Biochemist: The target is a tyrosine specific protein phosphatases domain-containing protein from Pseudomonadota.

Its sequence is: MWTWSLNWNEVHSDLVVGSCPMTAQDLTRIHDRTGVDGVLCVQSDECLGHFGIDYSEHLRHGERIGLDMRRVPMRDFDVADQRRHLANAVRVLGELLSAGRRVYVHCTAGLGRAPLVVVGRLTLAEMMSEAEAFALVKERRPGAVPSPEALAGCRADLVRLHRARIEAEAGRIYRQRSAAGWPGDAESDWLEAERTVLRSALDLPL

The starting minibinder is: MSKEQKNFIEIFADLIFASFTKKYGRKPSLEEIKEFLKEMFHSKEEIEYMIEYFKKKLGLTEEEVKILKEVMK

The predicted pose of the binder on its target:
Amino acid sequence: MWTWSLNWNEVHSDLVVGSCPMTAQDLTRIHDRTGVDGVLCVQSDECLGHFGIDYSEHLRHGERIGLDMRRVPMRDFDVADQRRHLANAVRVLGELLSAGRRVYVHCTAGLGRAPLVVVGRLTLAEMMSEAEAFALVKERRPGAVPSPEALAGCRADLVRLHRARIEAEAGRIYRQRSAAGWPGDAESDWLEAERTVLRSALDLPL
Amino acid sequence: MSKEQKNFIEIFADLIFASFTKKYGRKPSLEEIKEFLKEMFHSKEEIEYMIEYFKKKLGLTEEEVKILKEVMK
């Protein structure tokens, strides 16, 4: 059973997933106990309001103690909203990681939205298979239930948005392997192109 | 729903009650619970499960449960 407590698990290198800080002092506890210097909050305004969390106060406190504080709101229990905002959360997480941060990713309980962001990072941007990423996150964060539907929808949305780039890249891949005399097929060319384009699209400048 | 999803819903319900009680010094009314259900949830299956959990947690009557289920219209 999940208890009312501040808790977390390291799910991958420099990726800690946990429950939300209820107070500014909870941020200090997270910092001191986990060694994170980046925090990604995916709680919605509705969720913060229900828990009486003043995010401006948390932001000021976190910055005072040296935390890089970022927020990408997603509504809890809302698969469509999670699908809509996952790509941006993955980009922001990537910015923190590329800046050398050890990151605490949280929603309210740390069982839905925050695990989903980590799965999204590992799959959409870092080329881990979905089966491996879901298994890893569920094993390392017991009770986690990241939405497969939100992830699949996000991928479909990104593919649709970047279709012309994927087609061009697949054509480039075909021409290179054909010139080299290597075997292949259109499906594998497309999948390689998709991975390349999506990784690029999710690797945005600050 | 999986066992893990059911457990997550129960944890979230407990967190909402604890937070509301801390903030307002009282338990939420049925109308406040209805508004929370409407605002935070979009799946009939999840809403039904949470209402059953609230029924057990608060000792709700069948009439009170019917009132909460109005959110699924």

Structural biologist: Every structure and binding outcome here is a computer prediction, not a measurement.

Biochemist: The first step puts methionine in place of Leu15, in the binder's first helix. The leucine touches the target's Trp2, Trp4 and Phe51. What happens?

Structural biologist: Predicted affinity increases greatly, and this design becomes the incumbent, the one we build on. Met15 keeps target Trp4 and Phe51, leaves Trp2, and reaches Thr108 and Ala109, while binder Phe17 picks up Trp2. A longer, flexible side chain probably fits this site better than a branched one.

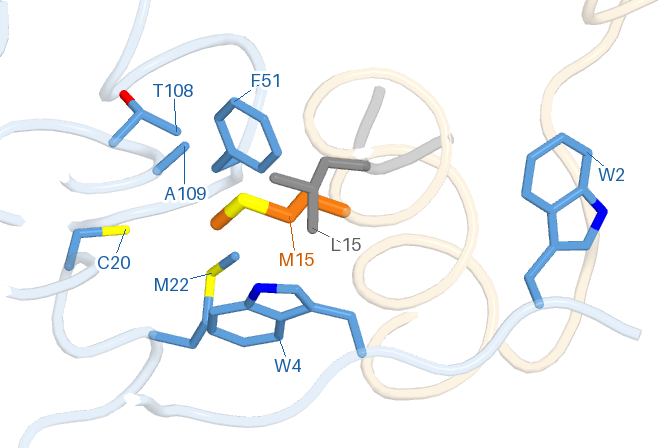
Methionine in place of Leu15, with the old side chain gray, the new one orange, and target residues including Trp4, Phe51, Thr108 and Ala109 blue. In every panel, a dashed line is a polar contact in that particular model; a bond that most other predictions lack is treated as absent in the text.

Biochemist: In the binder's second helix, Phe36 rests against target His50. What about serine in place of Phe36?

Structural biologist: That scores far below the incumbent. No reliable bound arrangement emerges, so there are no new contacts to describe. Small, polar serine presumably cannot replace the ring's packing.

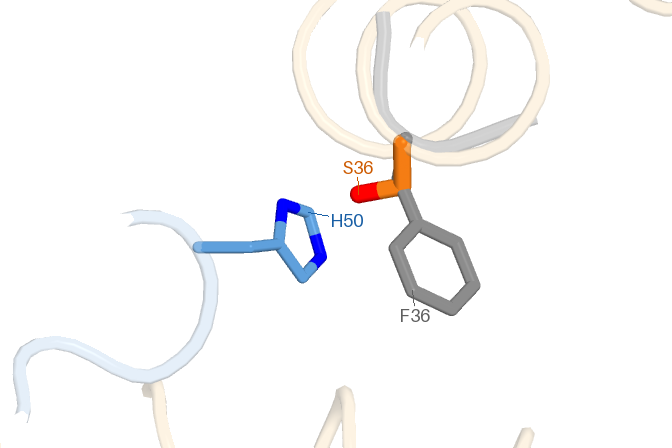
Serine in place of Phe36, shown with target His50.

Biochemist: And tyrosine in place of Phe41, a binder loop residue that touches target Phe77?

Structural biologist: It is predicted to weaken binding considerably. Tyr41 lies against target Arg75 and Asp78 instead of Phe77, and binder Met40 loses target Cys47 and His50. The added hydroxyl may draw the ring toward polar neighbors and unsettle the loop.

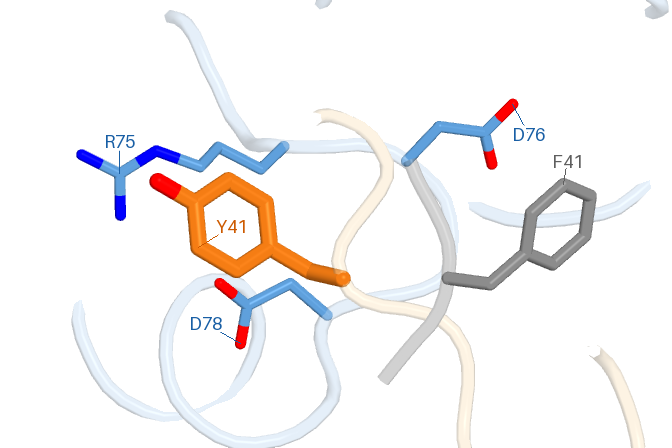
Tyrosine in place of Phe41 near target Arg75, Asp76 and Asp78, with the old binder overlaid on the new pose.

Biochemist: Phe8, in the binder's first helix, contacts target Phe77, Ala109, Leu111 and Val145. How does methionine in place of Phe8 fare?

Structural biologist: Predicted affinity decreases. Met8 keeps those partners except Ala109. It is still hydrophobic, but probably covers this nonpolar patch less fully than a flat ring does.

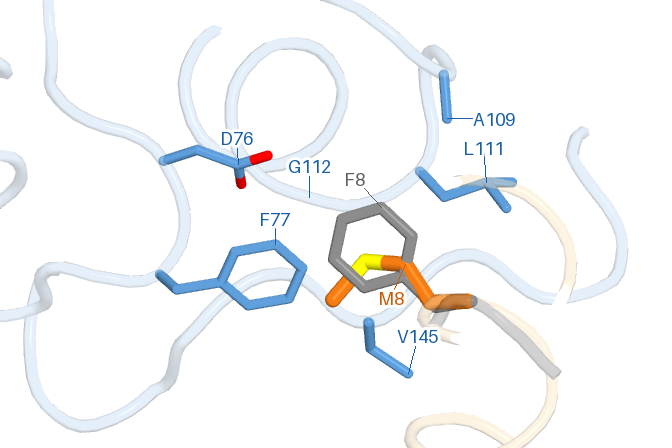
Methionine in place of Phe8, with target Phe77, Ala109, Leu111 and Val145.

Biochemist: What does glutamine in place of Phe36 do, where the binder's ring meets target His50?

Structural biologist: The design scores well below the incumbent, a large loss. As with serine, the binder cannot be placed with confidence. A longer polar side chain seems no substitute for the aromatic surface.

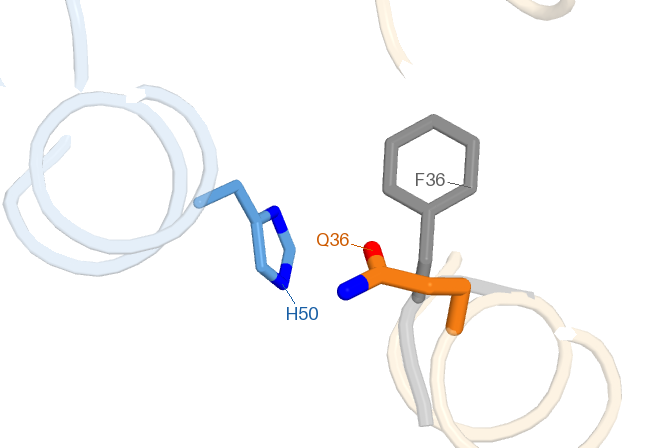
Glutamine in place of Phe36, shown with target His50.

Biochemist: Back in the binder's loop, what about alanine in place of Phe41, the partner of target Phe77?

Structural biologist: Predicted affinity decreases sharply. Ala41 only grazes Phe77, probably because a methyl group is too short to pack there. Farther away, binder Tyr53 and Phe54 lose contact with target Trp2.

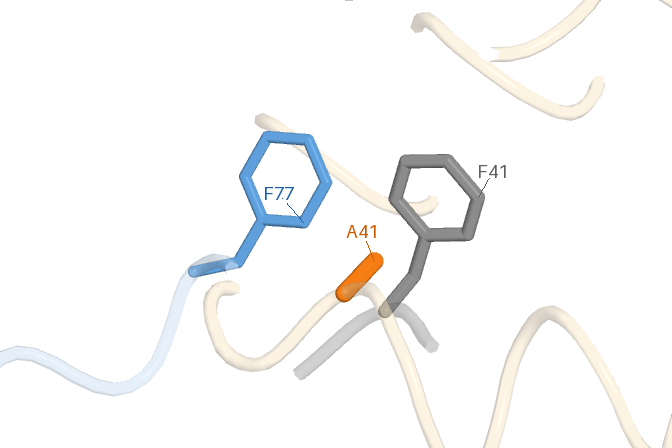
Alanine in place of Phe41, shown with target Phe77.

Biochemist: The incumbent's Met15 sits against target Trp4, Phe51, Thr108 and Ala109. What comes of tyrosine in place of Met15?

Structural biologist: This mutation is predicted to weaken binding greatly. Tyr15 keeps Trp4 and Phe51 and hydrogen-bonds to the backbone of target Ser5, but gives up Thr108 and Ala109. The rigid ring apparently cannot follow methionine's path, and the new bond does not seem to compensate.

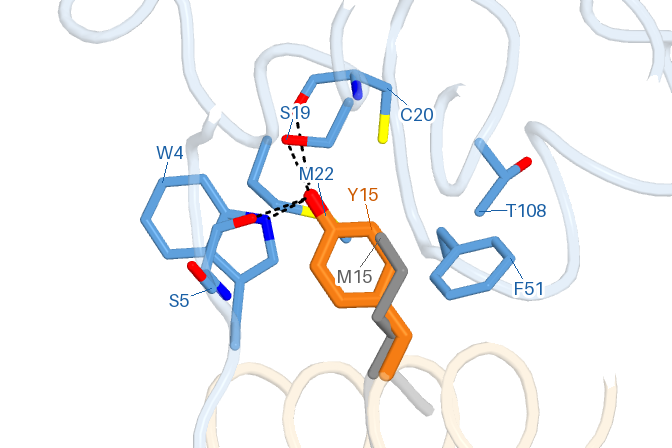
Tyrosine in place of Met15, with target Trp4, Ser5, Phe51 and Thr108.

Biochemist: Early in the binder's first helix, Gln5 just brushes target Val145. What about phenylalanine in place of Gln5?

Structural biologist: It scores above the incumbent and is carried forward along with Met15. Phe5 settles against target Phe77 and Val145, likely extending the hydrophobic cover that binder Phe8 provides a helical turn away.

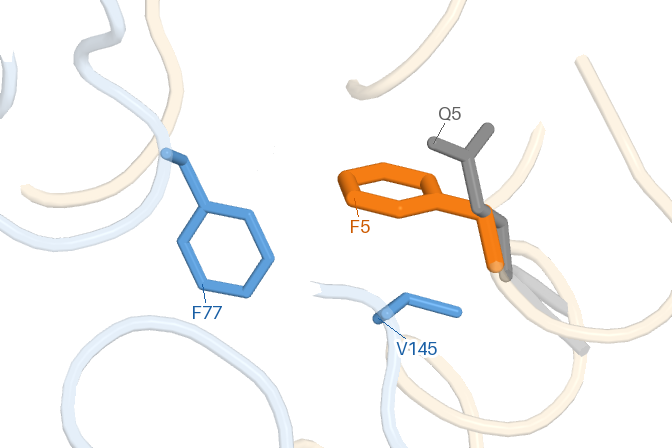
Phenylalanine in place of Gln5, with target Phe77 and Val145.

Biochemist: Next door, binder Glu4 also lies at the edge of target Val145. How does tyrosine in place of Glu4 do?

Structural biologist: Predicted affinity decreases. Tyr4 still hardly reaches Val145, so the ring finds little to pack against, and binder Tyr53 loses target Trp2. The local contacts do not explain the drop.

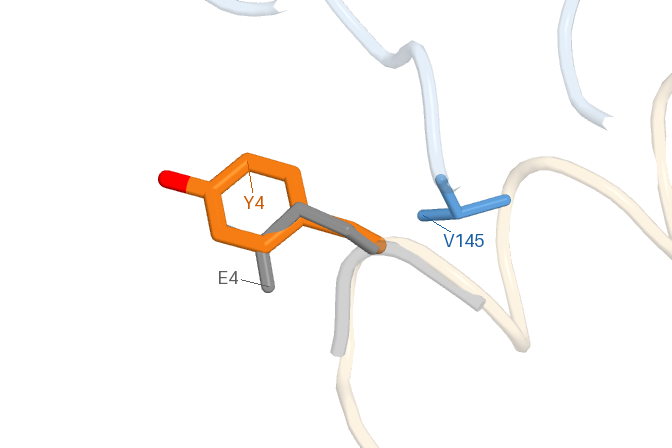
Tyrosine in place of Glu4, shown with target Val145.

Biochemist: This step repeats alanine in place of Phe41, now with Phe5 in the binder. Phe41 still contacts target Phe77. What is the result?

Structural biologist: Again it scores far below the incumbent. Ala41 makes only glancing contact with target Asp76 and Phe77, and binder His42 loses its hydrogen bond to target Arg75. Although Phe5 also touches Phe77, it apparently cannot stand in for the loop's ring.

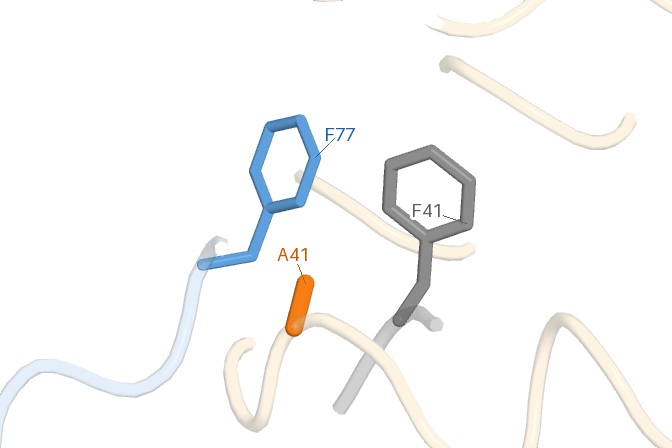
Alanine in place of Phe41 in the Phe5 binder, shown with target Phe77.

Biochemist: What about arginine in place of Phe8, whose ring lies among target Phe77, Ala109, Leu111 and Val145?

Structural biologist: There is a large decrease in predicted affinity. Arg8 forms a salt bridge with target Asp76 and keeps Phe77, Leu111 and Val145, but loses Ala109 and comes close to target Arg113. Placing a positive charge on a greasy patch, beside another positive charge, probably costs more than the bridge returns.

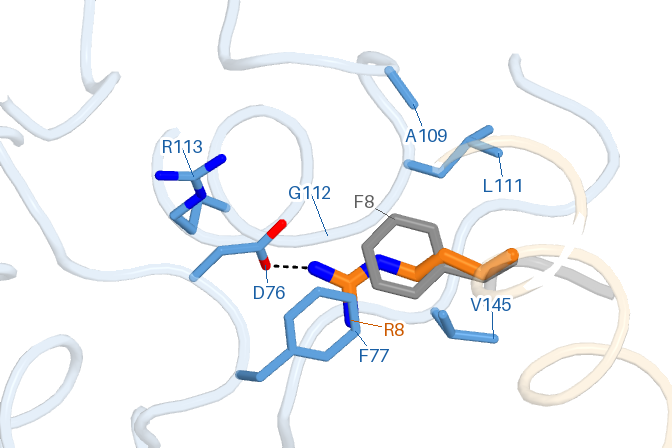
Arginine in place of Phe8, with target Asp76, Phe77, Leu111, Arg113 and Val145.

Biochemist: Ile11, in the binder's first helix, now touches target Leu111. What happens with methionine in place of Ile11?

Structural biologist: Binding is predicted to weaken a great deal. Met11 keeps Leu111 and adds target Trp2, but binder Phe8 and Met15 both lose target Ala109, and binder Phe17 loses Trp2. The longer side chain may gain its contact by shifting its neighbors.

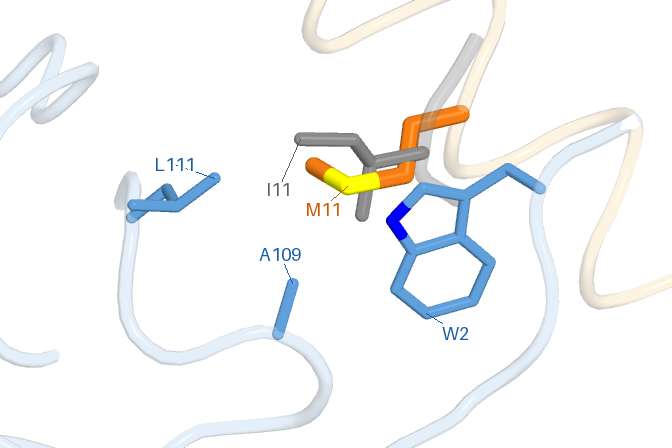
Methionine in place of Ile11, with target Trp2, Ala109 and Leu111.

Biochemist: And threonine in place of Phe8, the binder's ring on target Phe77, Ala109, Leu111 and Val145?

Structural biologist: That design scores far below the incumbent. Thr8 retains only Leu111. Together with methionine and arginine, this suggests that the position needs a broad, uncharged hydrophobic surface.

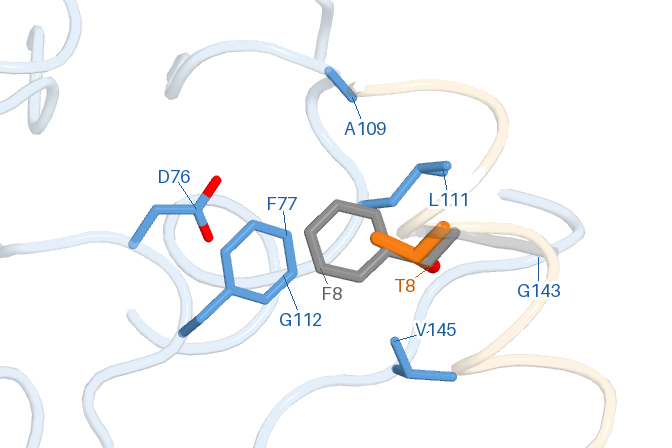
Threonine in place of Phe8, with target Phe77, Ala109, Leu111 and Val145.

Biochemist: How about tryptophan in place of Phe36, at the binder's contact with target His50?

Structural biologist: Predicted affinity decreases, though less steeply than with serine or glutamine. Trp36 still lies against His50, but binder Glu39 stops packing there and binder Phe8 loses target Ala109. An aromatic ring seems to preserve the contact, while the extra bulk may disturb the fit.

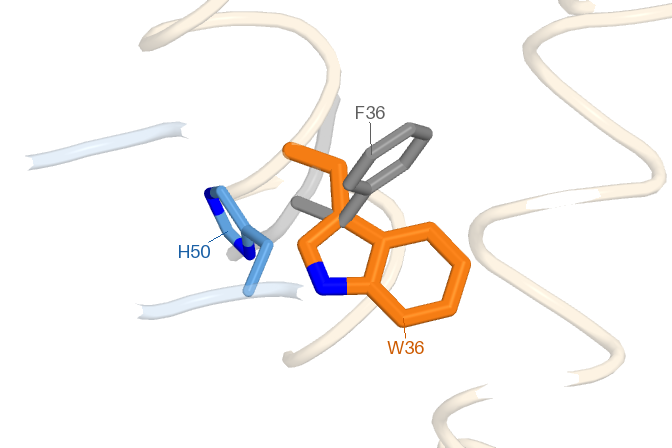
Tryptophan in place of Phe36, shown with target His50.

Biochemist: What does phenylalanine in place of Met15 do? The methionine touches target Trp4, Phe51, Thr108 and Ala109.

Structural biologist: It is predicted to weaken binding severely. Phe15 adds target Cys20 and Met22 but loses Ala109, as does binder Phe8, and binder Phe12 comes off target Phe51. As with tyrosine, a ring is probably too wide and stiff for this site.

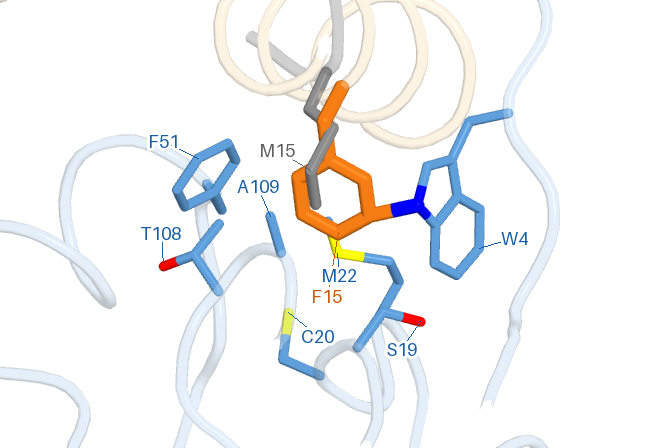
Phenylalanine in place of Met15, with target Trp4, Cys20, Met22, Phe51, Thr108 and Ala109.

Biochemist: Ile16, in the binder's first helix, contacts target His50 and Phe51. What about leucine in place of Ile16?

Structural biologist: The mutation is predicted to strengthen binding, giving a new incumbent. Leu16 touches only Phe51. Binder Phe36 now reaches Phe51 too, while binder Ser19 no longer packs against it. Binder Phe12 gains target Asp76, and binder Lys23 hydrogen-bonds to the backbone of target Gly52. Moving the side chain's branch point may let the neighbors settle more closely.

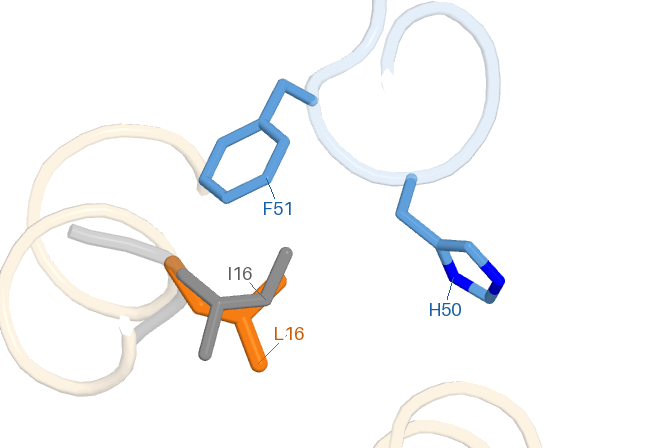
Leucine in place of Ile16, with target His50 and Phe51.

Biochemist: Which design is best overall?

Structural biologist: The one with phenylalanine in place of Gln5, methionine in place of Leu15 and leucine in place of Ile16. It scores far above the start, and its interface is predicted with confidence.

Its sequence is: MSKEFKNFIEIFADMLFASFTKKYGRKPSLEEIKEFLKEMFHSKEEIEYMIEYFKKKLGLTEEEVKILKEVMK

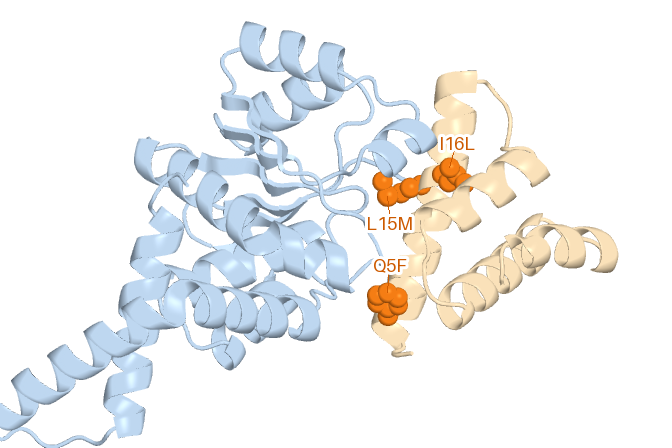
The final complex, with the target pale blue, the binder pale orange, and the side chains that differ from the start as orange spheres.

Biochemist: So what does this target want from a binder?

Structural biologist: The predictions favor a closely fitted hydrophobic face on the binder's first helix. Phenylalanines at positions 5 and 8 cover target Phe77 and Val145, with Phe8 also reaching Ala109 and Leu111. Position 15 does best with flexible methionine among target Trp4, Phe51, Thr108 and Ala109. Leucine is preferred to isoleucine at 16, and isoleucine to methionine at 11. Beyond that helix, the predictions favor phenylalanine at 36, against target His50 and Phe51, and at 41, against target Phe77.

They disfavor small or polar replacements at binder positions 8, 36 and 41, a positive charge near target Arg113, rings at 15, tryptophan at 36 and tyrosine at 4. A new hydrogen bond, salt bridge or hydrophobic contact is not enough by itself: several mutations gain one while giving up existing packing, and their predicted affinity decreases.